Student: The target is secretion system apparatus protein B from Enterobacterales, or possibly one domain of it. Where does the minibinder sit?

Target: MLNKLKKIPLLGDVHISSADGTVLMKTEGRAARGYLCTHSFVLAIFIDTLENFPQEAVRYITLLLAGCPGIHDYSLQLSSEGGGLCCYYDKNMTAEIMAAEIEKHLALTRYLASRLSCYQRYDRRGNDEVK

Starting binder: PTPSDQLEQLYEDHATAGLTDVAAKKRIIRETEKLIRDNEHDGAVDPQLVADMRNFLGAVQRHLNKVEPPN

Computed backbone of the complex, before any changes:
């Protein structure tokens, strides 16, 4: 898996974390983490910091991912480091196929990050609150 | 809590659970199934809310199948 990821031009700084054995990398300036499971490789790409995921944002993203054909295999993951967009990849995927799928994954990550920014401006404008 | 509040708690539970946490995914599925049963015939409940429950259930089931394939 590690050698396959290193062949993907979108992924930079691919290495194994000495702390917990996860795969660390970057894509278009976003932190990304890989988890090697029994049947799959799980890729998480950073969306935004945790303060940008209030309950309304979690509901919006969860409904979007669950309800839209073609993206319903993605999930939102929240941790102390922030919110990430997760997808499960077949371990036997070629580097070329995986790169194409990661491009889609990254595009959706950028879309969600943009929607969170737009959502925050709308909410702030509607509430008249200083935040 | 309202059915909407219960569904939003399930969203949070799924988002904060470990990505490969089979036990958490199975619990969330059972609780979402119960939430659907409790509300699907209730005329006071917005039909869109029940549809949201069903879409979420399907998503968690698909994610569980990727972590623990049925074969």
């Amino acid at each position: 898996m590690l050698n396959k990821l290193k062949k993907i031009p979108l992924l930079g700084d691919v290495h194994i974390s000495s702390a917990d054995g996860t795969v660390l990398m970057k894509t278009e300036g976003r932190a990304a983490r890989g988890y090697l499971c029994t049947h799959s490789f799980v890729l998480a790409i950073f969306i935004d910091t945790l303060e940008n995921f209030p309950q309304e944002a979690v509901r919006y993203i969860t409904l979007l991912l669950a309800g839209c054909p073609g993206i319903h295999d993605y999930s939102l993951q929240l941790s102390s480091e922030g919110g990430g967009l997760c997808c499960y990849y077949d371990k036997n995927m070629t580097a070329e196929i995986m790169a194409a799928e990661i491009e889609k994954h990254l595009a959706l990550t950028r879309y969600l990050a943009s929607r969170l920014s737009c959502y925050q401006r709308y909410d702030r404008r509607g509430n008249d609150e200083v935040k | 809590p309202t059915p909407s509040d219960q569904l939003e708690q399930l969203y949070e539970d799924h988002a904060t659970a470990g990505l490969t946490d089979v036990a958490a995914k199975k619990r969330i599925i059972r609780e979402t199934e119960k939430l659907i049963r409790d509300n699907e015939h209730d005329g006071a409940v917005d039909p869109q809310l029940v549809a949201d429950m069903r879409n979420f259930l399907g998503a968690v089931q698909r994610h569980l199948n990727k972590v623990e394939p049925p074969n």

Tutor: Across a target helix carrying R59, T62, L63 and A66, and strands carrying Q77, L78 and Y88. All structures and binding outcomes here are computed, with no laboratory measurement.

Student: Binder V67, in helix 3, rests against target Y88. Does V67L make the binder stick better?

Tutor: Yes, predicted binding improves. L67 still meets Y88, and its longer reach may fit the ring more snugly. This candidate becomes the parent, the design that further changes build on and are compared with.

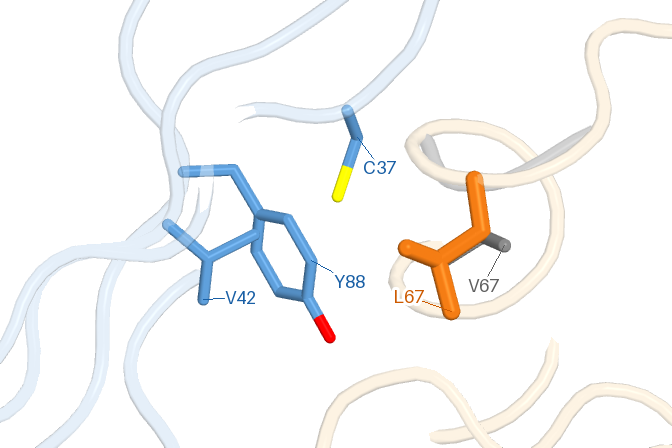
V67L near target C37, V42 and Y88, with the old side chain gray, the new orange and target residues blue. Only one of the repeated predictions is pictured each time, with dashes for its possible hydrogen bonds; a bond that most other predictions lack is treated as absent in the text.

Student: Binder Y11 in helix 1 touches target R59, T62 and L63, while A59 in helix 3 touches target A66. Is binding worse or better with Y11Q/A59L?

Tutor: Far worse in the prediction, so the parent stays. Q11 loses target R59, L59 adds target L65, and contacts with target V58 and H72 disappear. A polar glutamine may cover the helix poorly, or leucine may crowd it; the effects cannot be separated.

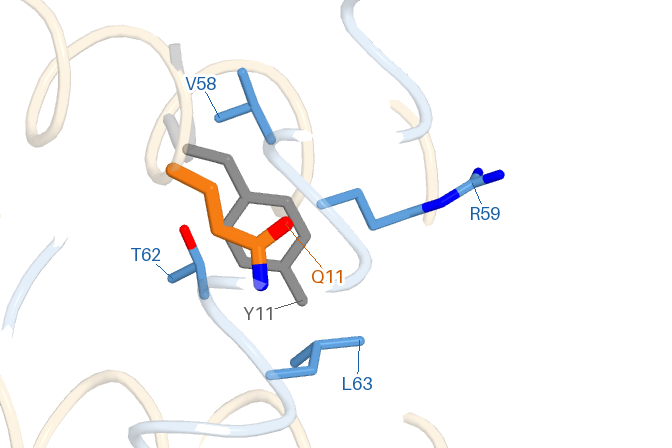
Y11Q beside target V58, R59, T62 and L63.

Student: Binder A15, in helix 1, nestles against target L78, and its backbone hydrogen-bonds to target Q77 and the L78 backbone. Would A15T count as affinity-maturing?

Tutor: No, predicted affinity falls sharply, and alanine stays. T15 keeps the L78 backbone bond but loses the Q77 bond and leans on target L76 instead. A branched side chain probably fits badly where the backbones come so close.

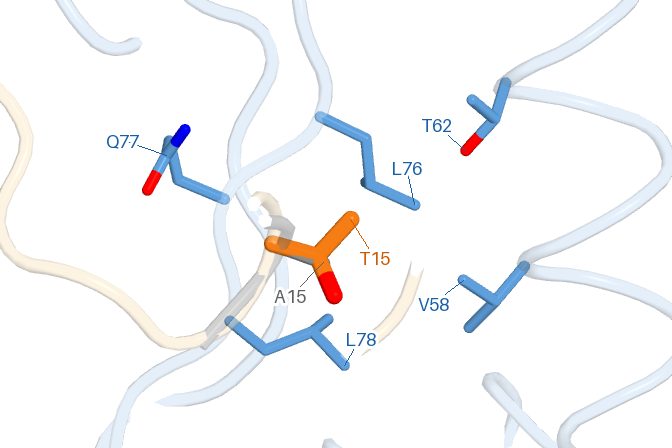
A15T among target V58, T62, L76, Q77 and L78.

Student: Binder A59 faces target A66. Does A59I alone improve binding?

Tutor: No, modelled binding is far worse, and the change is dropped. I59 keeps A66 and reaches target H72, and binder H63 bonds to the target D73 backbone, but binder N55 leaves A66. The extra bulk may wedge the helices apart.

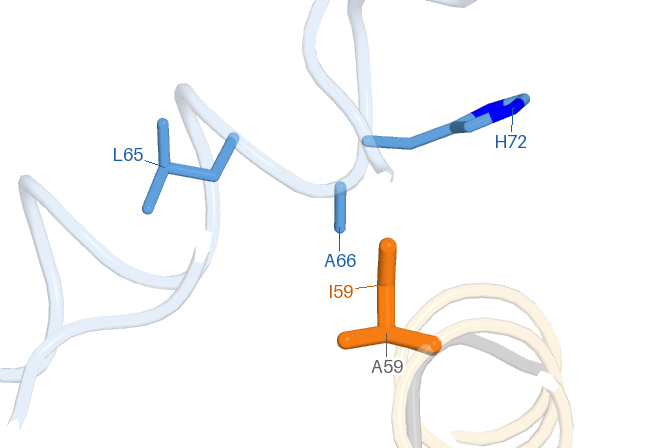
A59I with target L65, A66 and H72.

Student: Back at binder A15, beside target Q77 and L78, is A15Q worse or better?

Tutor: Far worse by prediction, so the parent stands. The complex is too uncertain to describe its contacts, though the threonine and glutamine results both suggest there is little room here.

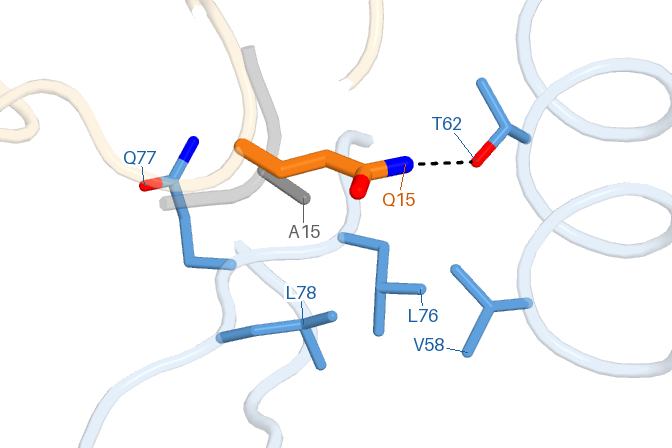
A15Q among target V58, T62, L76, Q77 and L78.

Student: Binder E12, in helix 1, lies against target V58. Would E12Q mature affinity?

Tutor: Yes, expected affinity rises, and Q12 joins the parent. It still touches V58, so the contacts alone don't explain the gain. Perhaps a neutral amide costs less than a charge beside that nonpolar residue.

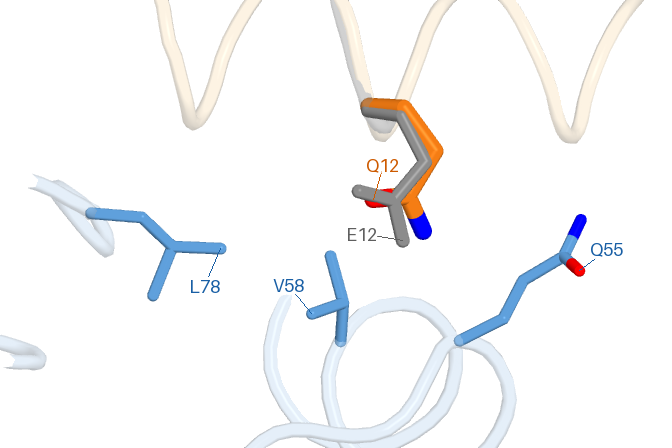
E12Q beside target Q55, V58 and L78.

Student: L19, in the binder loop after helix 1, contacts target Y35, V42, Q77 and C86. Does L19P help it stick?

Tutor: Yes, computed binding improves, and proline is kept. P19 cedes V42 to binder T20, and both its backbone and binder K25 hydrogen-bond to target Y88, although binder A15 and A17 lose their Q77 bonds. Proline's ring may hold the loop in a favorable shape.

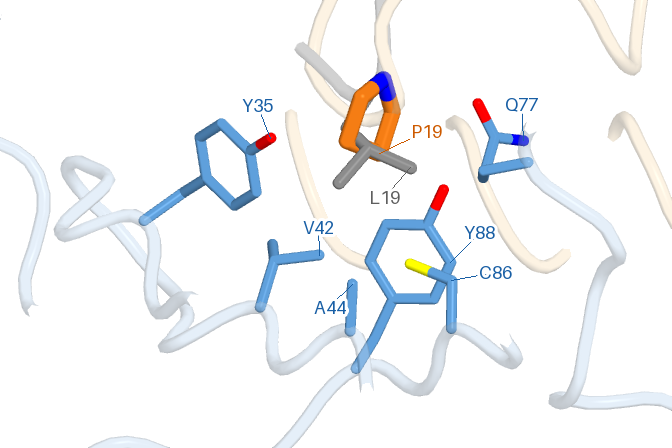
L19P with target Y35, V42, Q77, C86 and Y88.

Student: Binder T16, late in helix 1, touches target L78. Is binding worse or better with T16I?

Tutor: Neither; the prediction is about level, and threonine stays. I16 only grazes L78, so its added nonpolar surface probably goes unused.

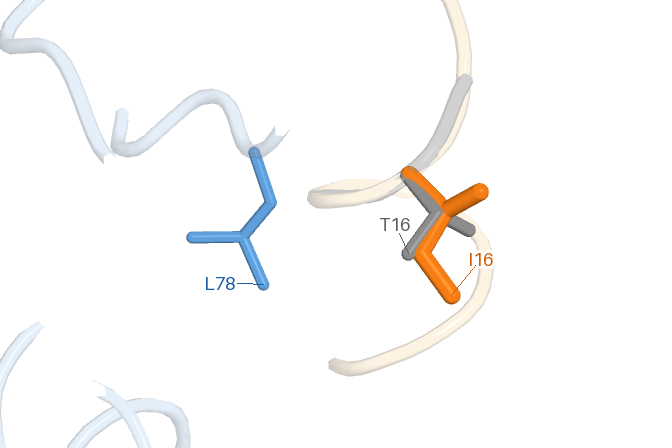
T16I next to target L78.

Student: Binder E8, in helix 1, touches target Q55 and forms a salt bridge with target R59; binder loop residue G18 skims target Q77. Would E8V/G18N mature affinity?

Tutor: No, predicted affinity stays flat, and neither is kept. V8 touches Q55 and R59 without the bridge, while N18 brushes target Y35 and Q77. The bridge may be dispensable, unless the changes offset each other.

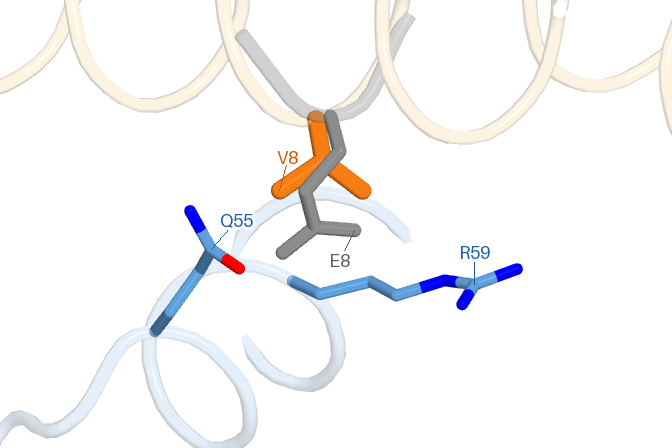
E8V beside target Q55 and R59.

Student: In helix 3, binder R62 hydrogen-bonds to target H72, and L67 now touches target C37 and Y88. Does R62E/L67I improve binding?

Tutor: No, modelled binding worsens, so the parent stays. E62 retains the H72 bond but brings negative charge near target D73, and I67 loses C37. Repulsion, poorer packing or both could be responsible.

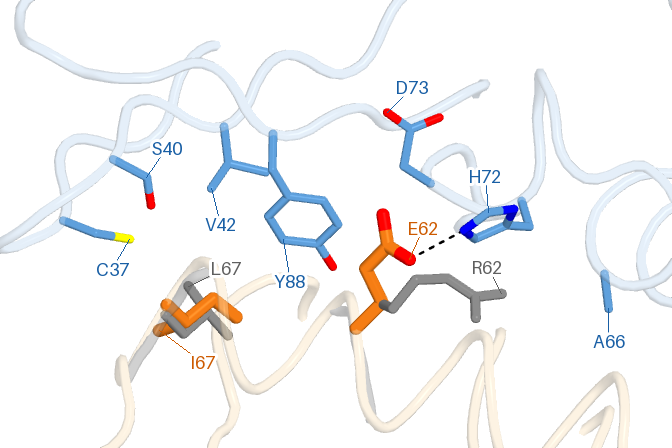
R62E/L67I with target C37, V42, H72, D73 and Y88.

Student: Binder A51, in helix 3, has no consistent target contact. Is A51K worse or better?

Tutor: Neither; predicted binding is much the same, and alanine remains. Lysine finds no steady partner either, presumably because it lies outside the interface.

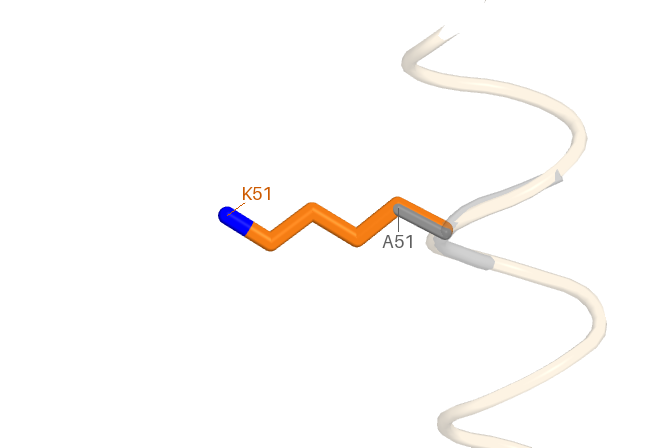
A51K, with no target residue near enough to draw.

Student: Binder A17, ending helix 1, grazes target Q77. H63, in helix 3, bonds to the target H72 backbone and touches target D73, S75 and Y88. Would A17H/H63N mature affinity?

Tutor: No, computed affinity holds level, and the pair is set aside. H17 makes a backbone bond to Q77, N63 keeps only Y88, and binder R62 takes up a bond to the H72 backbone. Gains and losses may cancel.

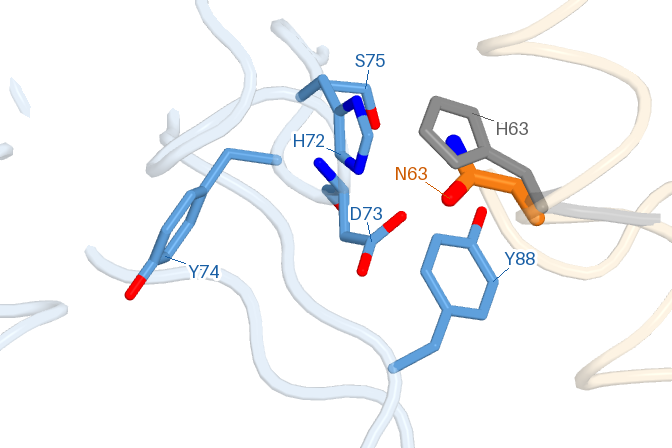
H63N beside target H72, D73, Y74, S75 and Y88.

Student: Binder H14, in helix 1, just reaches target S75 and Q77. Does H14S strengthen binding?

Tutor: No, predicted binding stays roughly where it is, and histidine remains. S14 bonds to Q77 through its backbone, so the side chain may matter little.

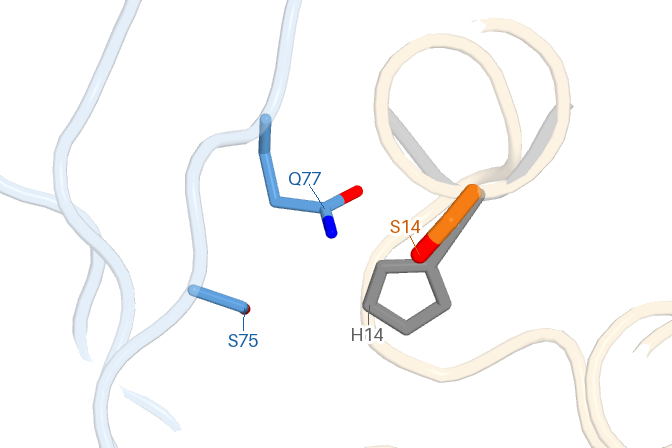
H14S near target S75 and Q77.

Student: Binder Q12 now rests on target Q55 and V58. Is Q12T worse or better?

Tutor: Neither, as modelled, so Q12 stays. T12 touches both only lightly. Since glutamine and threonine fare alike, shedding glutamate's charge may matter more than close packing.

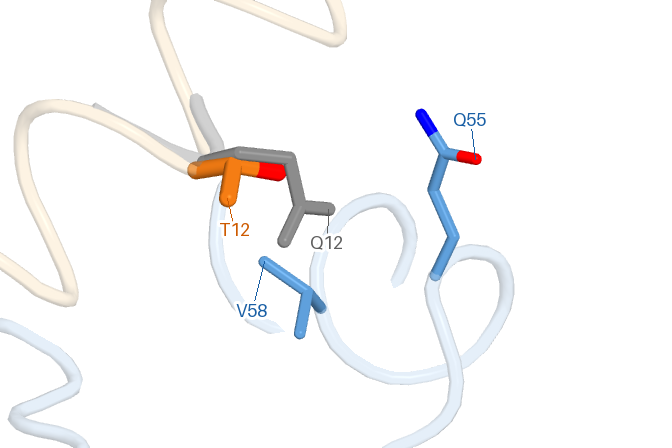
Q12T near target Q55 and V58.

Student: Binder E8 still touches target Q55 and pairs with target R59. Would E8R be affinity-maturing?

Tutor: No, expected affinity is flat, and the parent stands. R8 forms a salt bridge with target E56 but sits against the likewise positive R59, which may offset it.

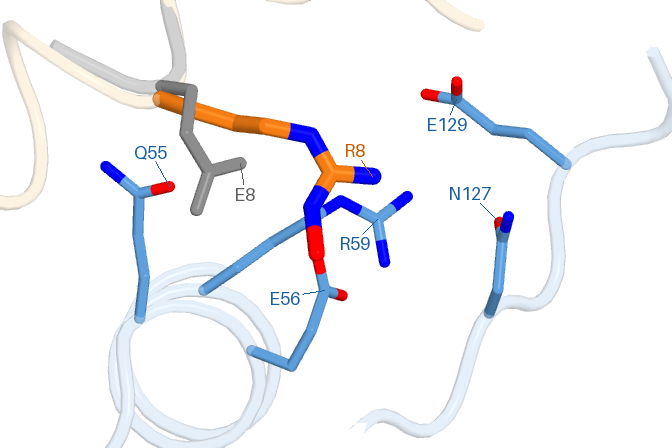
E8R with target Q55, E56 and R59.

Student: With binder E8 bridging to target R59, and Y11 covering target R59, T62 and L63, does E8T/Y11L make the binder stick better?

Tutor: Yes, predicted binding improves, and both are kept. T8 touches target Q55 and hydrogen-bonds to R59, binder S4 also bonds to R59, and L11 keeps tyrosine's partners. A smaller nonpolar residue may let R59 settle among these polar groups, but neither change can be credited alone.

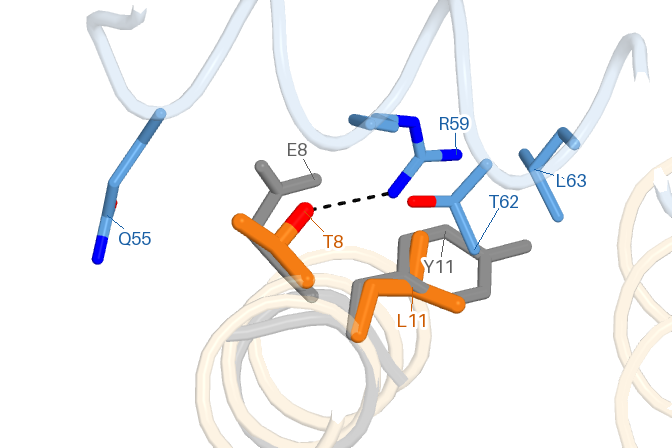
E8T/Y11L with target Q55, R59, T62 and L63.

Student: Which candidate ranks highest overall?

Tutor: That one, carrying E8T/Y11L/E12Q/L19P/V67L. Its predicted binding is far better than the start's, and its interface is modelled with confidence.

Final binder: PTPSDQLTQLLQDHATAGPTDVAAKKRIIRETEKLIRDNEHDGAVDPQLVADMRNFLGAVQRHLNKLEPPN

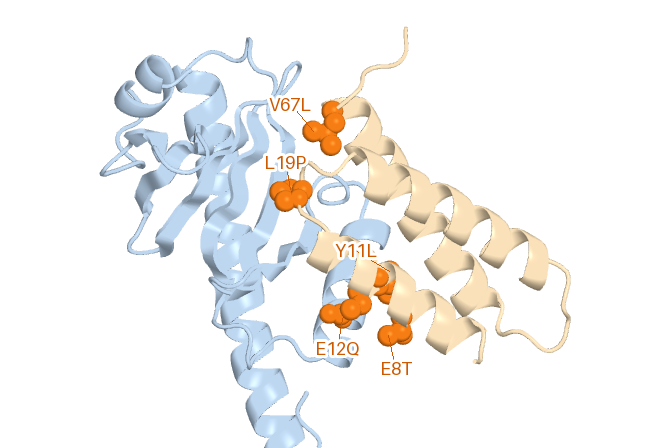
The whole final complex, with the target pale blue, the binder pale orange and side chains that differ from the start as orange spheres.

Student: What does this target want from a binder?

Tutor: Along the target helix, the predictions favor a nonpolar residue at binder position 11 and an uncharged one at 12. The best candidate has small hydroxyl side chains at 4 and 8 bonding to target R59, where a salt bridge seems unnecessary. Over the target strands, they favor proline at binder position 19 and leucine at 67, against target Y88. Binder R62 suits target H72 and D73, whereas the changes tried at binder positions 14, 16 and 51 make little difference.

The predictions argue against glutamate at binder position 62 and glutamine at 11, though each appears only in a paired change. Most clearly, they favor alanine at binder positions 15 and 59, where the binder closely approaches target L78 and A66 and added bulk is best avoided.